Designing an antibody against a DUF4224 protein

A site that mixes greasy side chains with acidic ones poses a chemical problem: a binder must shield the former from water without leaving the latter buried and unpaired. The target here, a DUF4224 domain-containing protein from Thiomicrorhabdus sp., offers such a site, formed by helices and a tail in which glutamates alternate with phenylalanines. All structures and binding changes described here come from computation, not from experiment.

Target sequence: MEGLISFALLKKWLGYENKAAVVRWLNDKGISYEIGRNGEPITTKEAINKRLLGEQADEQEFEFEM

Starting antibody Fv: VH: QVQLVQSGAEVKKPGSSVKVSCKASGGTLKYSAISWVRQAPGQGLEWMGWILISRGKTNYAQKFQGRVIITADESSNTAYMELNSLKSEDTAVYYCAKLPIYIFIGGRWLLIDDDLIWGQGTMVTVSS VL: DIVLTQTPLSLPVSLGDQASISCRSSQSLLNSDGNNKLHWYLQKPGQSPKLLIYKASNRESGVPDRFSGSGSGTDFTLKISRVEAEDLGVYFCSQDLNSDTFTFGAGTKLELK

Predicted starting complex, target first:
């Protein structure tokens, strides 16, 4: 299923060491997620993009690479 | 993976306008940045502008400010570049490209969209 | 605008040669995050540009290790250790230091002698 973002990927991407830190970040950003096997968070690329790149995320700094 | 397919070649007279389309398949452009770049025959690449589609935010190269309009239609998954008041020196291949996006969070830049994808190019010839 | 000057503009080679292409910037491309905002593309005849090297020295996925990028600040080099036929084409450097504007070098044509 494309677009699923596992706990392992979130941990690597964010540079956090544990589940509690990843979950706190998801909650702090208002990103929707589910709790999967072993209590680990899982989300989607859409859920992340909606909060970070969506219409109402206008105070976020972004860069494009070309 | 997303693919970008551009509209077909066009032949235009000086003083007219052209509108090139860039349609995505295999994914949505909703959260994408689309850049437009042109290349005159035998010459280098020239950046024209970009759009961040979800926010409708654009930025144009100073050279094209006032002549270029970059838009997108989320329902058709298509970005557009319109160039007005065409001159013979506007003869070029026009490319769209989906850009990688980094976002600044917690004091560092995180890659949120990692694919650099180019359309196939659209030849626009301006001749009298 | 940040000007990128490539040398040489034409580089004739034999297959198996080492090739070296220079890109010099009118101002430093070293960002406050420690990355050099300089990239290398290959454009083969009739094709769109393809990214080879990003942030001066990082190979894009699928790019052979005979390609290497080096340099910092204003002076950058792309090297091909052994030129193959598939490497022929025009090489461009690009910069995105100010992420809302982009500029490109004029290109270096890698061609057979």
């Amino acid at each position: 299923m494309e677009g699923l973002i596992s706990f392992a990927l979130l941990k690597k991407w964010l540079g956090y060491e544990n589940k509690a830190a990843v979950v706190r970040w998801l909650n702090d950003k208002g990103i929707s997620y589910e709790i999967g096997r072993n209590g680990e968070p899982i989300t989607t690329k859409e859920a992340i993009n909606k909060r970070l790149l969506g219409e109402q995320a206008d105070e976020q700094e972004f860069e494009f690479e070309m | 993976q997303v693919q970008l397919v551009q509209s077909g070649a066009e032949v235009k007279k000086p003083g007219s306008s052209v509108k090139v389309s860039c349609k995505a398949s295999g994914g949505t452009l909703k959260y994408s940045a689309i850049s437009w770049v042109r290349q005159a025959p035998g010459q280098g690449l020239e950046w024209m502008g970009w759009i961040l589609i979800s926010r409708g935010k654009t930025n144009y190269a100073q050279k094209f400010q006032g002549r270029v309009i970059i838009t997108a239609d989320e329902s058709s998954n298509t970005a557009y570049m319109e160039l007005n008041s065409l001159k013979s020196e506007d003869t070029a291949v026009y490319y769209c490209a989906k850009l990688p996006i980094y976002i600044f969070i917690g004091g560092r830049w995180l890659l949120i969209d990692d694919d650099l994808i180019w359309g196939q190019g659209t030849m626009v010839t301006v001749s009298s | 605008d940040i000007v990128l000057t490539q040398t040489p503009l034409s580089l004739p080679v034999s297959l198996g040669d080492q090739a070296s292409i220079s890109c010099r910037s009118s101002q430093s491309l070293l960002n406050s995050d420690g990355n050099n905002k300089l990239h290398w593309y290959l454009q083969k005849p009739g094709q769109s540009p393809k990214l080879l090297i990003y942030k001066a020295s990082n190979r894009e996925s699928g790019v052979p290790d005979r390609f290497s990028g080096s340099g910092s600040g204003t002076d950058f080099t792309l090297k091909i250790s052994r030129v193959e036929a598939e490497d022929l084409g025009v090489y461009f450097c690009s910069q995105d230091l100010n992420s809302d504007t982009f500029t490109f070098g004029a290109g270096t044509k890698l061609e057979l002698k």

Numbering runs sequentially along each chain rather than following an antibody scheme. H: and L: mark the binder's heavy and light chains, and residues without a prefix belong to the target. Each variant makes one swap in the incumbent, the best design so far, and is compared with it.

At the start, CDR-H3 pairs with the target's tail like a neighbouring beta strand, making backbone hydrogen bonds to E61, E63 and E65. The terminal M66 lies between the heavy and light domains, while the heavy-chain loops also reach the helices.

The first variant swaps P to K at position H:100, in CDR-H3, and is predicted to strengthen binding. Proline already touches E65 and forms a backbone hydrogen bond with it. Lysine keeps both interactions and adds a salt bridge. A positive charge plausibly suits this acidic stretch, although removing proline's ring may also let the loop settle differently. This variant becomes the incumbent, and H:K100 is carried forward.

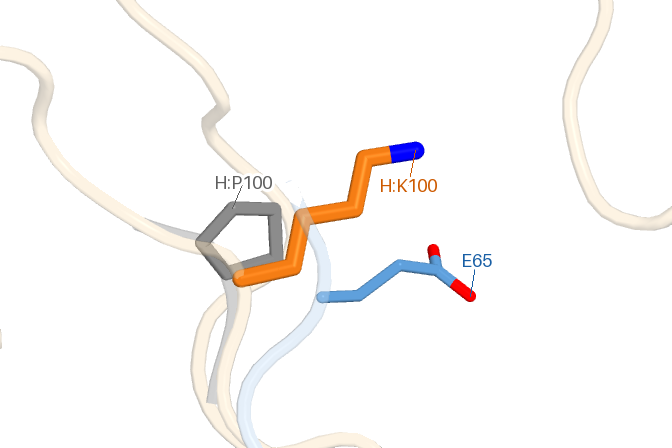
P to K at H:100 beside E65, with the old side chain gray, the new one orange and target residues blue. The close-ups each come from a single predicted structure, whose polar contacts are dashed; the text counts only contacts that most of the models share.

With L to N at position H:110, further along CDR-H3, predicted affinity falls sharply. Both side chains touch W13, but a polar amide is probably a poor substitute for leucine against an aromatic ring. Nearby, H:R108 also loses its contact with L14, including a hydrogen bond to that residue's backbone. Leucine stays.

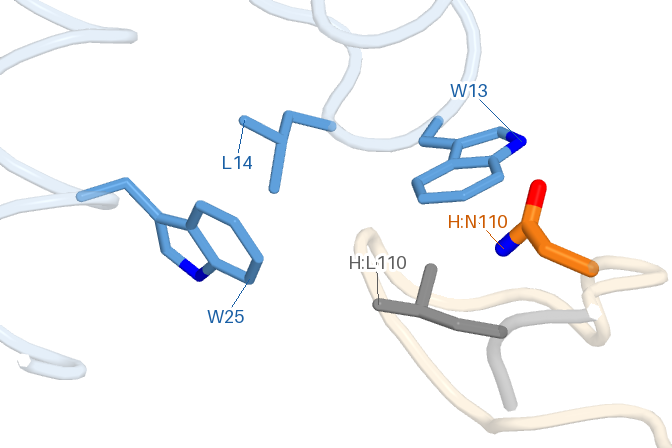
L to N at H:110, shown with W13, L14 and W25.

Swapping S to I at position H:35, in CDR-H1, is expected to hurt. Serine only grazes M66, whereas isoleucine packs against it, which sounds attractive for a methionine. However, H:V37 loses M66, H:L52 loses F64 and H:R55 loses F62. The extra bulk may displace the tail, so the new contact comes at the expense of existing ones.

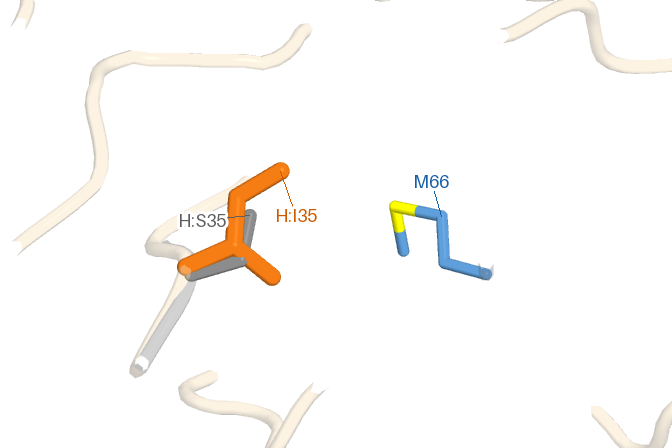
S to I at H:35, shown with M66.

S to P at position H:54, in CDR-H2, leaves predicted affinity about level. Serine's hydrogen bond to the backbone of L53 gives way to proline packing against the same residue. That bond appears replaceable, but the trade brings no clear gain, and serine remains.

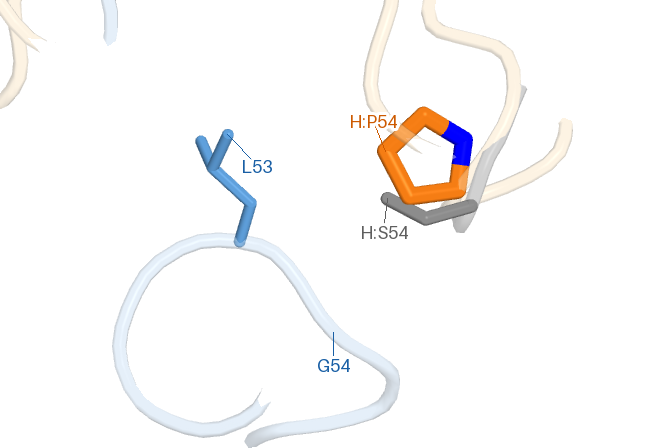
S to P at H:54, shown with L53 and G54.

The swap of D to N at position L:96, in CDR-L3, makes little difference to predicted binding. Aspartate sits against the like-charged E65 and hydrogen bonds to the backbone of M66. Asparagine removes the repulsion and bonds to the backbone of F64 instead. Meanwhile, H:K100 loses its salt bridge and L:S94 its hydrogen bond to M66, so gains and losses may cancel. The incumbent stands.

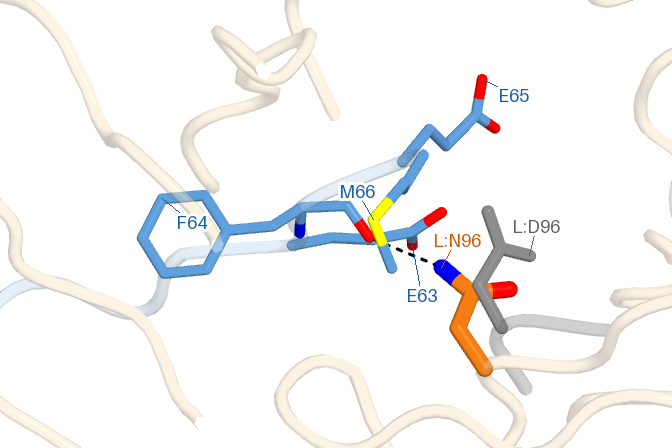
D to N at L:96, shown with E63, F64, E65 and M66.

For K to R at position H:100, the prediction is essentially a tie. Arginine preserves the backbone hydrogen bond, packing and salt bridge with E65, and H:Y102 gains a hydrogen bond to that glutamate. Either long, basic side chain seems to serve, and lysine is kept.

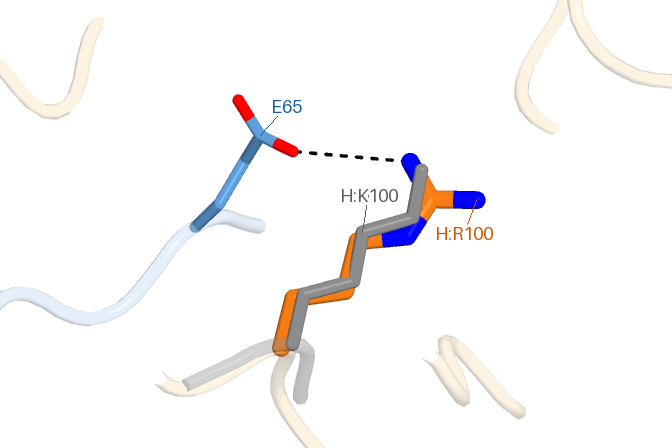
K to R at H:100, shown with E65.

Changing L to K at position H:99, in CDR-H3, is expected to reduce affinity greatly. Leucine packs against both F64 and M66. The lysine variant yields no reliable model of the complex, so its contacts cannot be read. A likely explanation is that it puts a charge among hydrophobic groups. Adjacent positions on one loop can face very different surroundings.

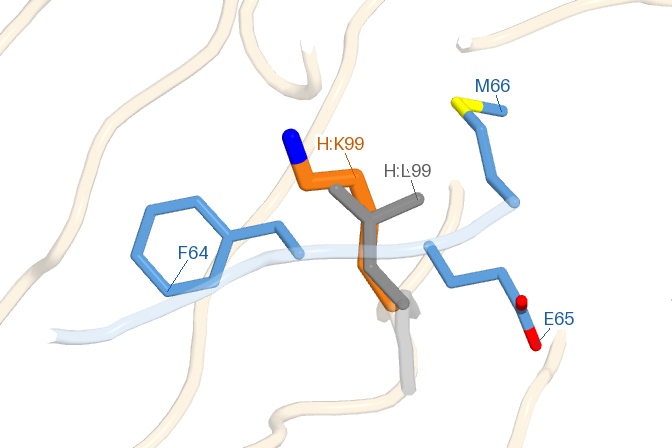
L to K at H:99, shown with F64, E65 and M66.

S to K at position H:54 comes out behind in the prediction. Lysine touches G54 and gives up the hydrogen bond to L53, and a new salt bridge between H:K30 and E46 does not rescue it. Since proline also lacks that hydrogen bond at no evident cost, lysine's length or charge is the likelier problem.

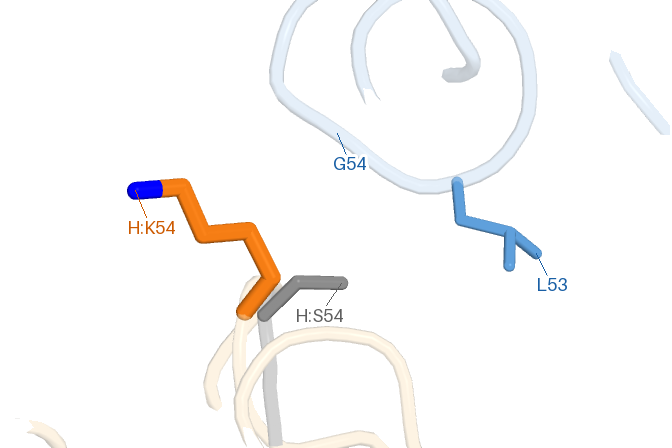
S to K at H:54, shown with L53 and G54.

Replacing L with I at position H:52, in CDR-H2, is predicted to weaken binding substantially. Leucine spans F62 and F64, while isoleucine reaches only F64. Hydrogen bonds from H:R55 to G54 and from H:I112 to K45 also disappear. The two side chains are isomers, so shape is the probable cause: isoleucine branches closer to the backbone and may fit poorly against the pair of rings.

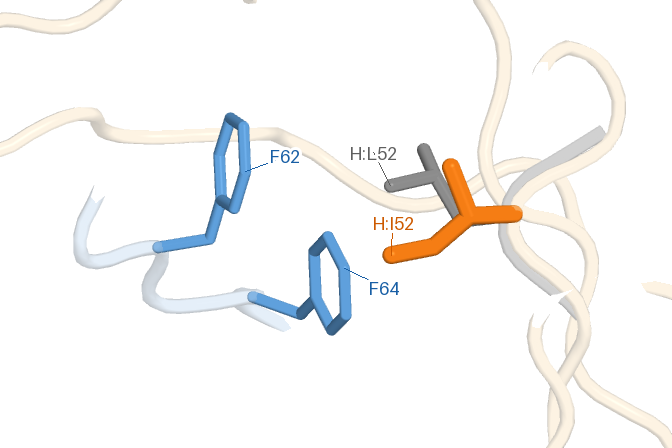
L to I at H:52, shown with F62 and F64.

With L to F at position H:52, predicted affinity barely moves. Phenylalanine contacts both F62 and F64, as leucine does, and H:W50 picks up F62 as H:R55 lets go of it. This supports the idea that reaching both rings matters more than size. The incumbent keeps its leucine.

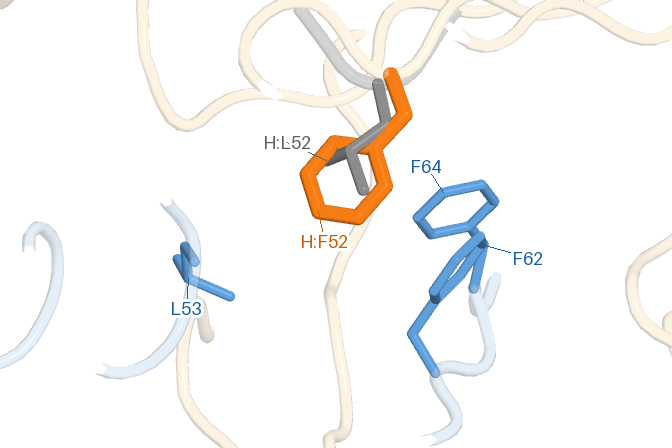
L to F at H:52, shown with L53, F62 and F64.

Swapping R to N at position H:55, also in CDR-H2, is expected to enhance affinity. Arginine hydrogen bonds to the backbone of L52, G54 and A57 and lies against A57 and F62. Asparagine retains only the A57 packing and adds a hydrogen bond to D58. Elsewhere, H:S35 packs against M66 and H:Y102 bonds to E65. The contacts do not fully explain the gain, though a short, neutral side chain may cost less to immobilize and strip of water. This variant becomes the incumbent, carrying both H:K100 and H:N55.

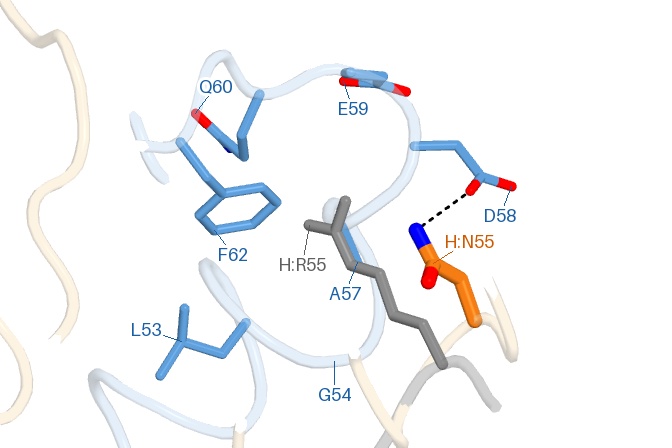
R to N at H:55, shown with L53, G54, A57, D58, E59, Q60 and F62.

Y to N at position H:31, in CDR-H1, falls far behind in the prediction. Tyrosine lies across E46, N49, K50, L53 and G54 and hydrogen bonds to E46. With asparagine, the complex cannot be modelled with confidence. Presumably a small amide cannot cover this stretch of helix.

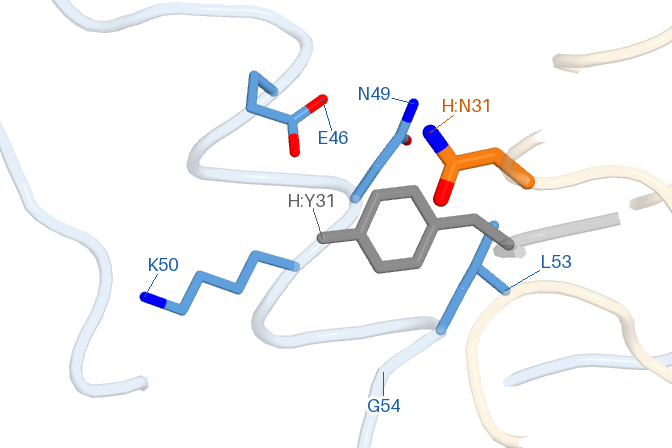
Y to N at H:31, shown with E46, N49, K50, L53 and G54.

After Y to T at position H:31, predicted affinity also drops steeply. Threonine touches only N49, and the bond to E46 is gone. A hydroxyl alone is apparently insufficient without the ring that supplies reach and packing surface. Tyrosine stays.

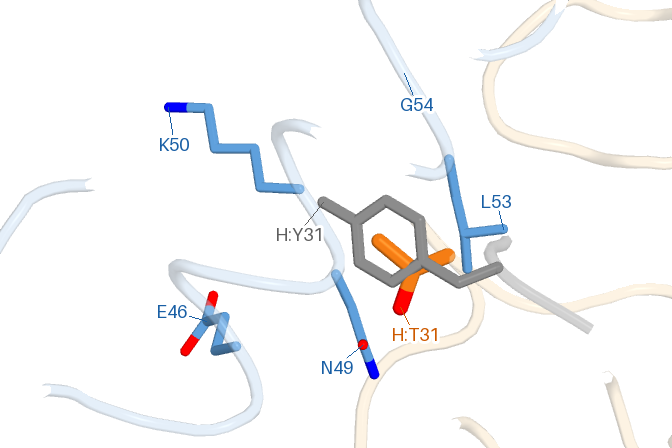
Y to T at H:31, shown with E46, N49, K50, L53 and G54.

Changing S to D at position L:99, in CDR-L3, is expected neither to help nor to hurt appreciably. Serine rests against F64 in the incumbent, whereas aspartate merely brushes F62. The F64 contact seems dispensable here, and the added charge may remain in water.

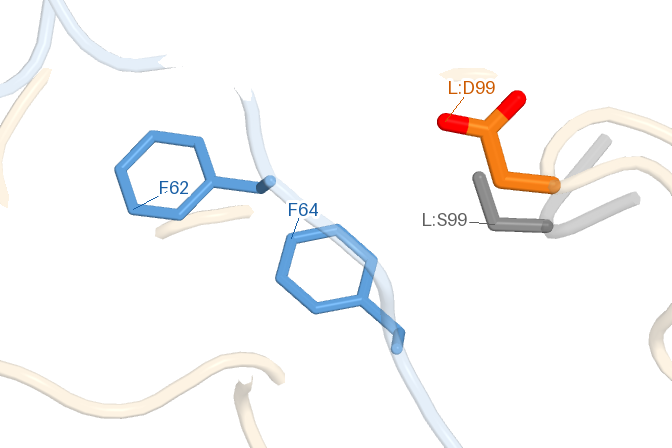
S to D at L:99, shown with F62 and F64.

S to Y at position L:99 leaves predicted binding much as it is. Tyrosine trades the F64 contact for packing and a hydrogen bond with E63. An exposed hydrogen bond competes with water, which may explain the lack of benefit.

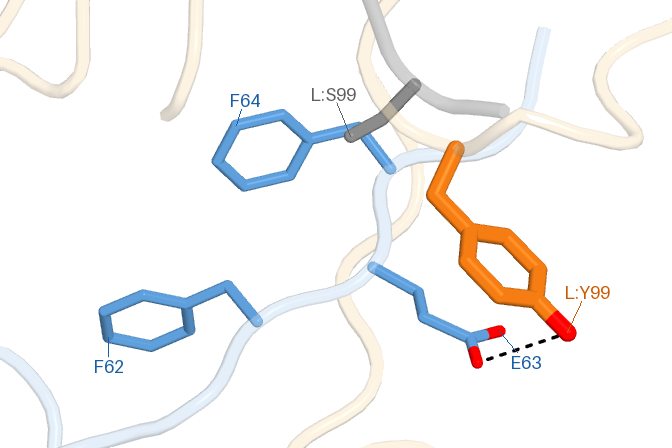
S to Y at L:99, shown with F62, E63 and F64.

With S to M at position L:99, the prediction is again roughly even. Methionine extends serine's contact with F64 to include F62 and E63. Since acidic, aromatic and aliphatic replacements fare alike, this position probably contributes little, and serine is retained.

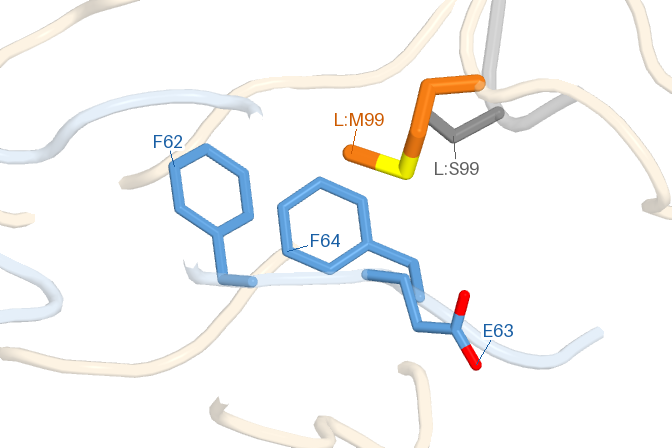
S to M at L:99, shown with F62, E63 and F64, with the old binder overlaid on the new pose.

The best design overall carries two swaps, P to K at H:100 and R to N at H:55. It is predicted to bind much more strongly than the start, with moderate confidence in the modelled interface. In this model H:K100 still contacts E65 but shows no salt bridge, so that bond is an uncertain explanation for its benefit.

Final antibody Fv: VH: QVQLVQSGAEVKKPGSSVKVSCKASGGTLKYSAISWVRQAPGQGLEWMGWILISNGKTNYAQKFQGRVIITADESSNTAYMELNSLKSEDTAVYYCAKLKIYIFIGGRWLLIDDDLIWGQGTMVTVSS VL: DIVLTQTPLSLPVSLGDQASISCRSSQSLLNSDGNNKLHWYLQKPGQSPKLLIYKASNRESGVPDRFSGSGSGTDFTLKISRVEAEDLGVYFCSQDLNSDTFTFGAGTKLELK

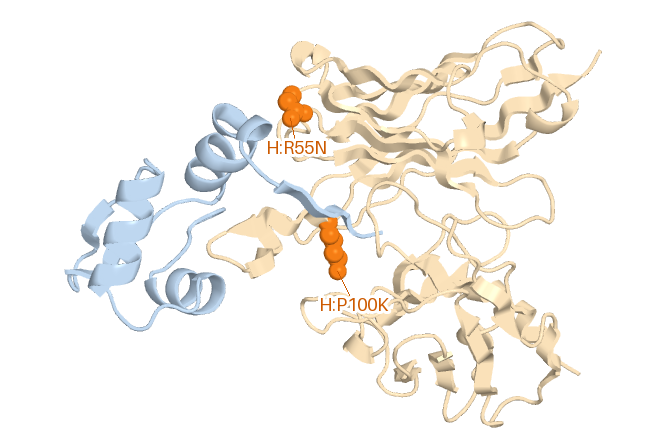
The whole final complex, with the target pale blue, the binder pale orange and side chains that differ from the start as orange spheres.

Against this target, the predictions favor a CDR-H3 that pairs with the tail's backbone, supported by well-fitted hydrophobic side chains: leucine at H:99 for F64 and M66, leucine or phenylalanine at H:52 for F62 and F64, and leucine at H:110 for W13. The helix around E46 to L53 calls for tyrosine's broad ring at H:31. At the polar positions, they favor lysine or arginine at H:100 beside E65, and asparagine at H:55 near D58. H:54 accepts compact serine or proline, while L:96 and L:99 tolerate the changes tried. They argue against charge at H:99, a polar amide at H:110, small side chains at H:31, isoleucine at H:35 or H:52, and lysine at H:54.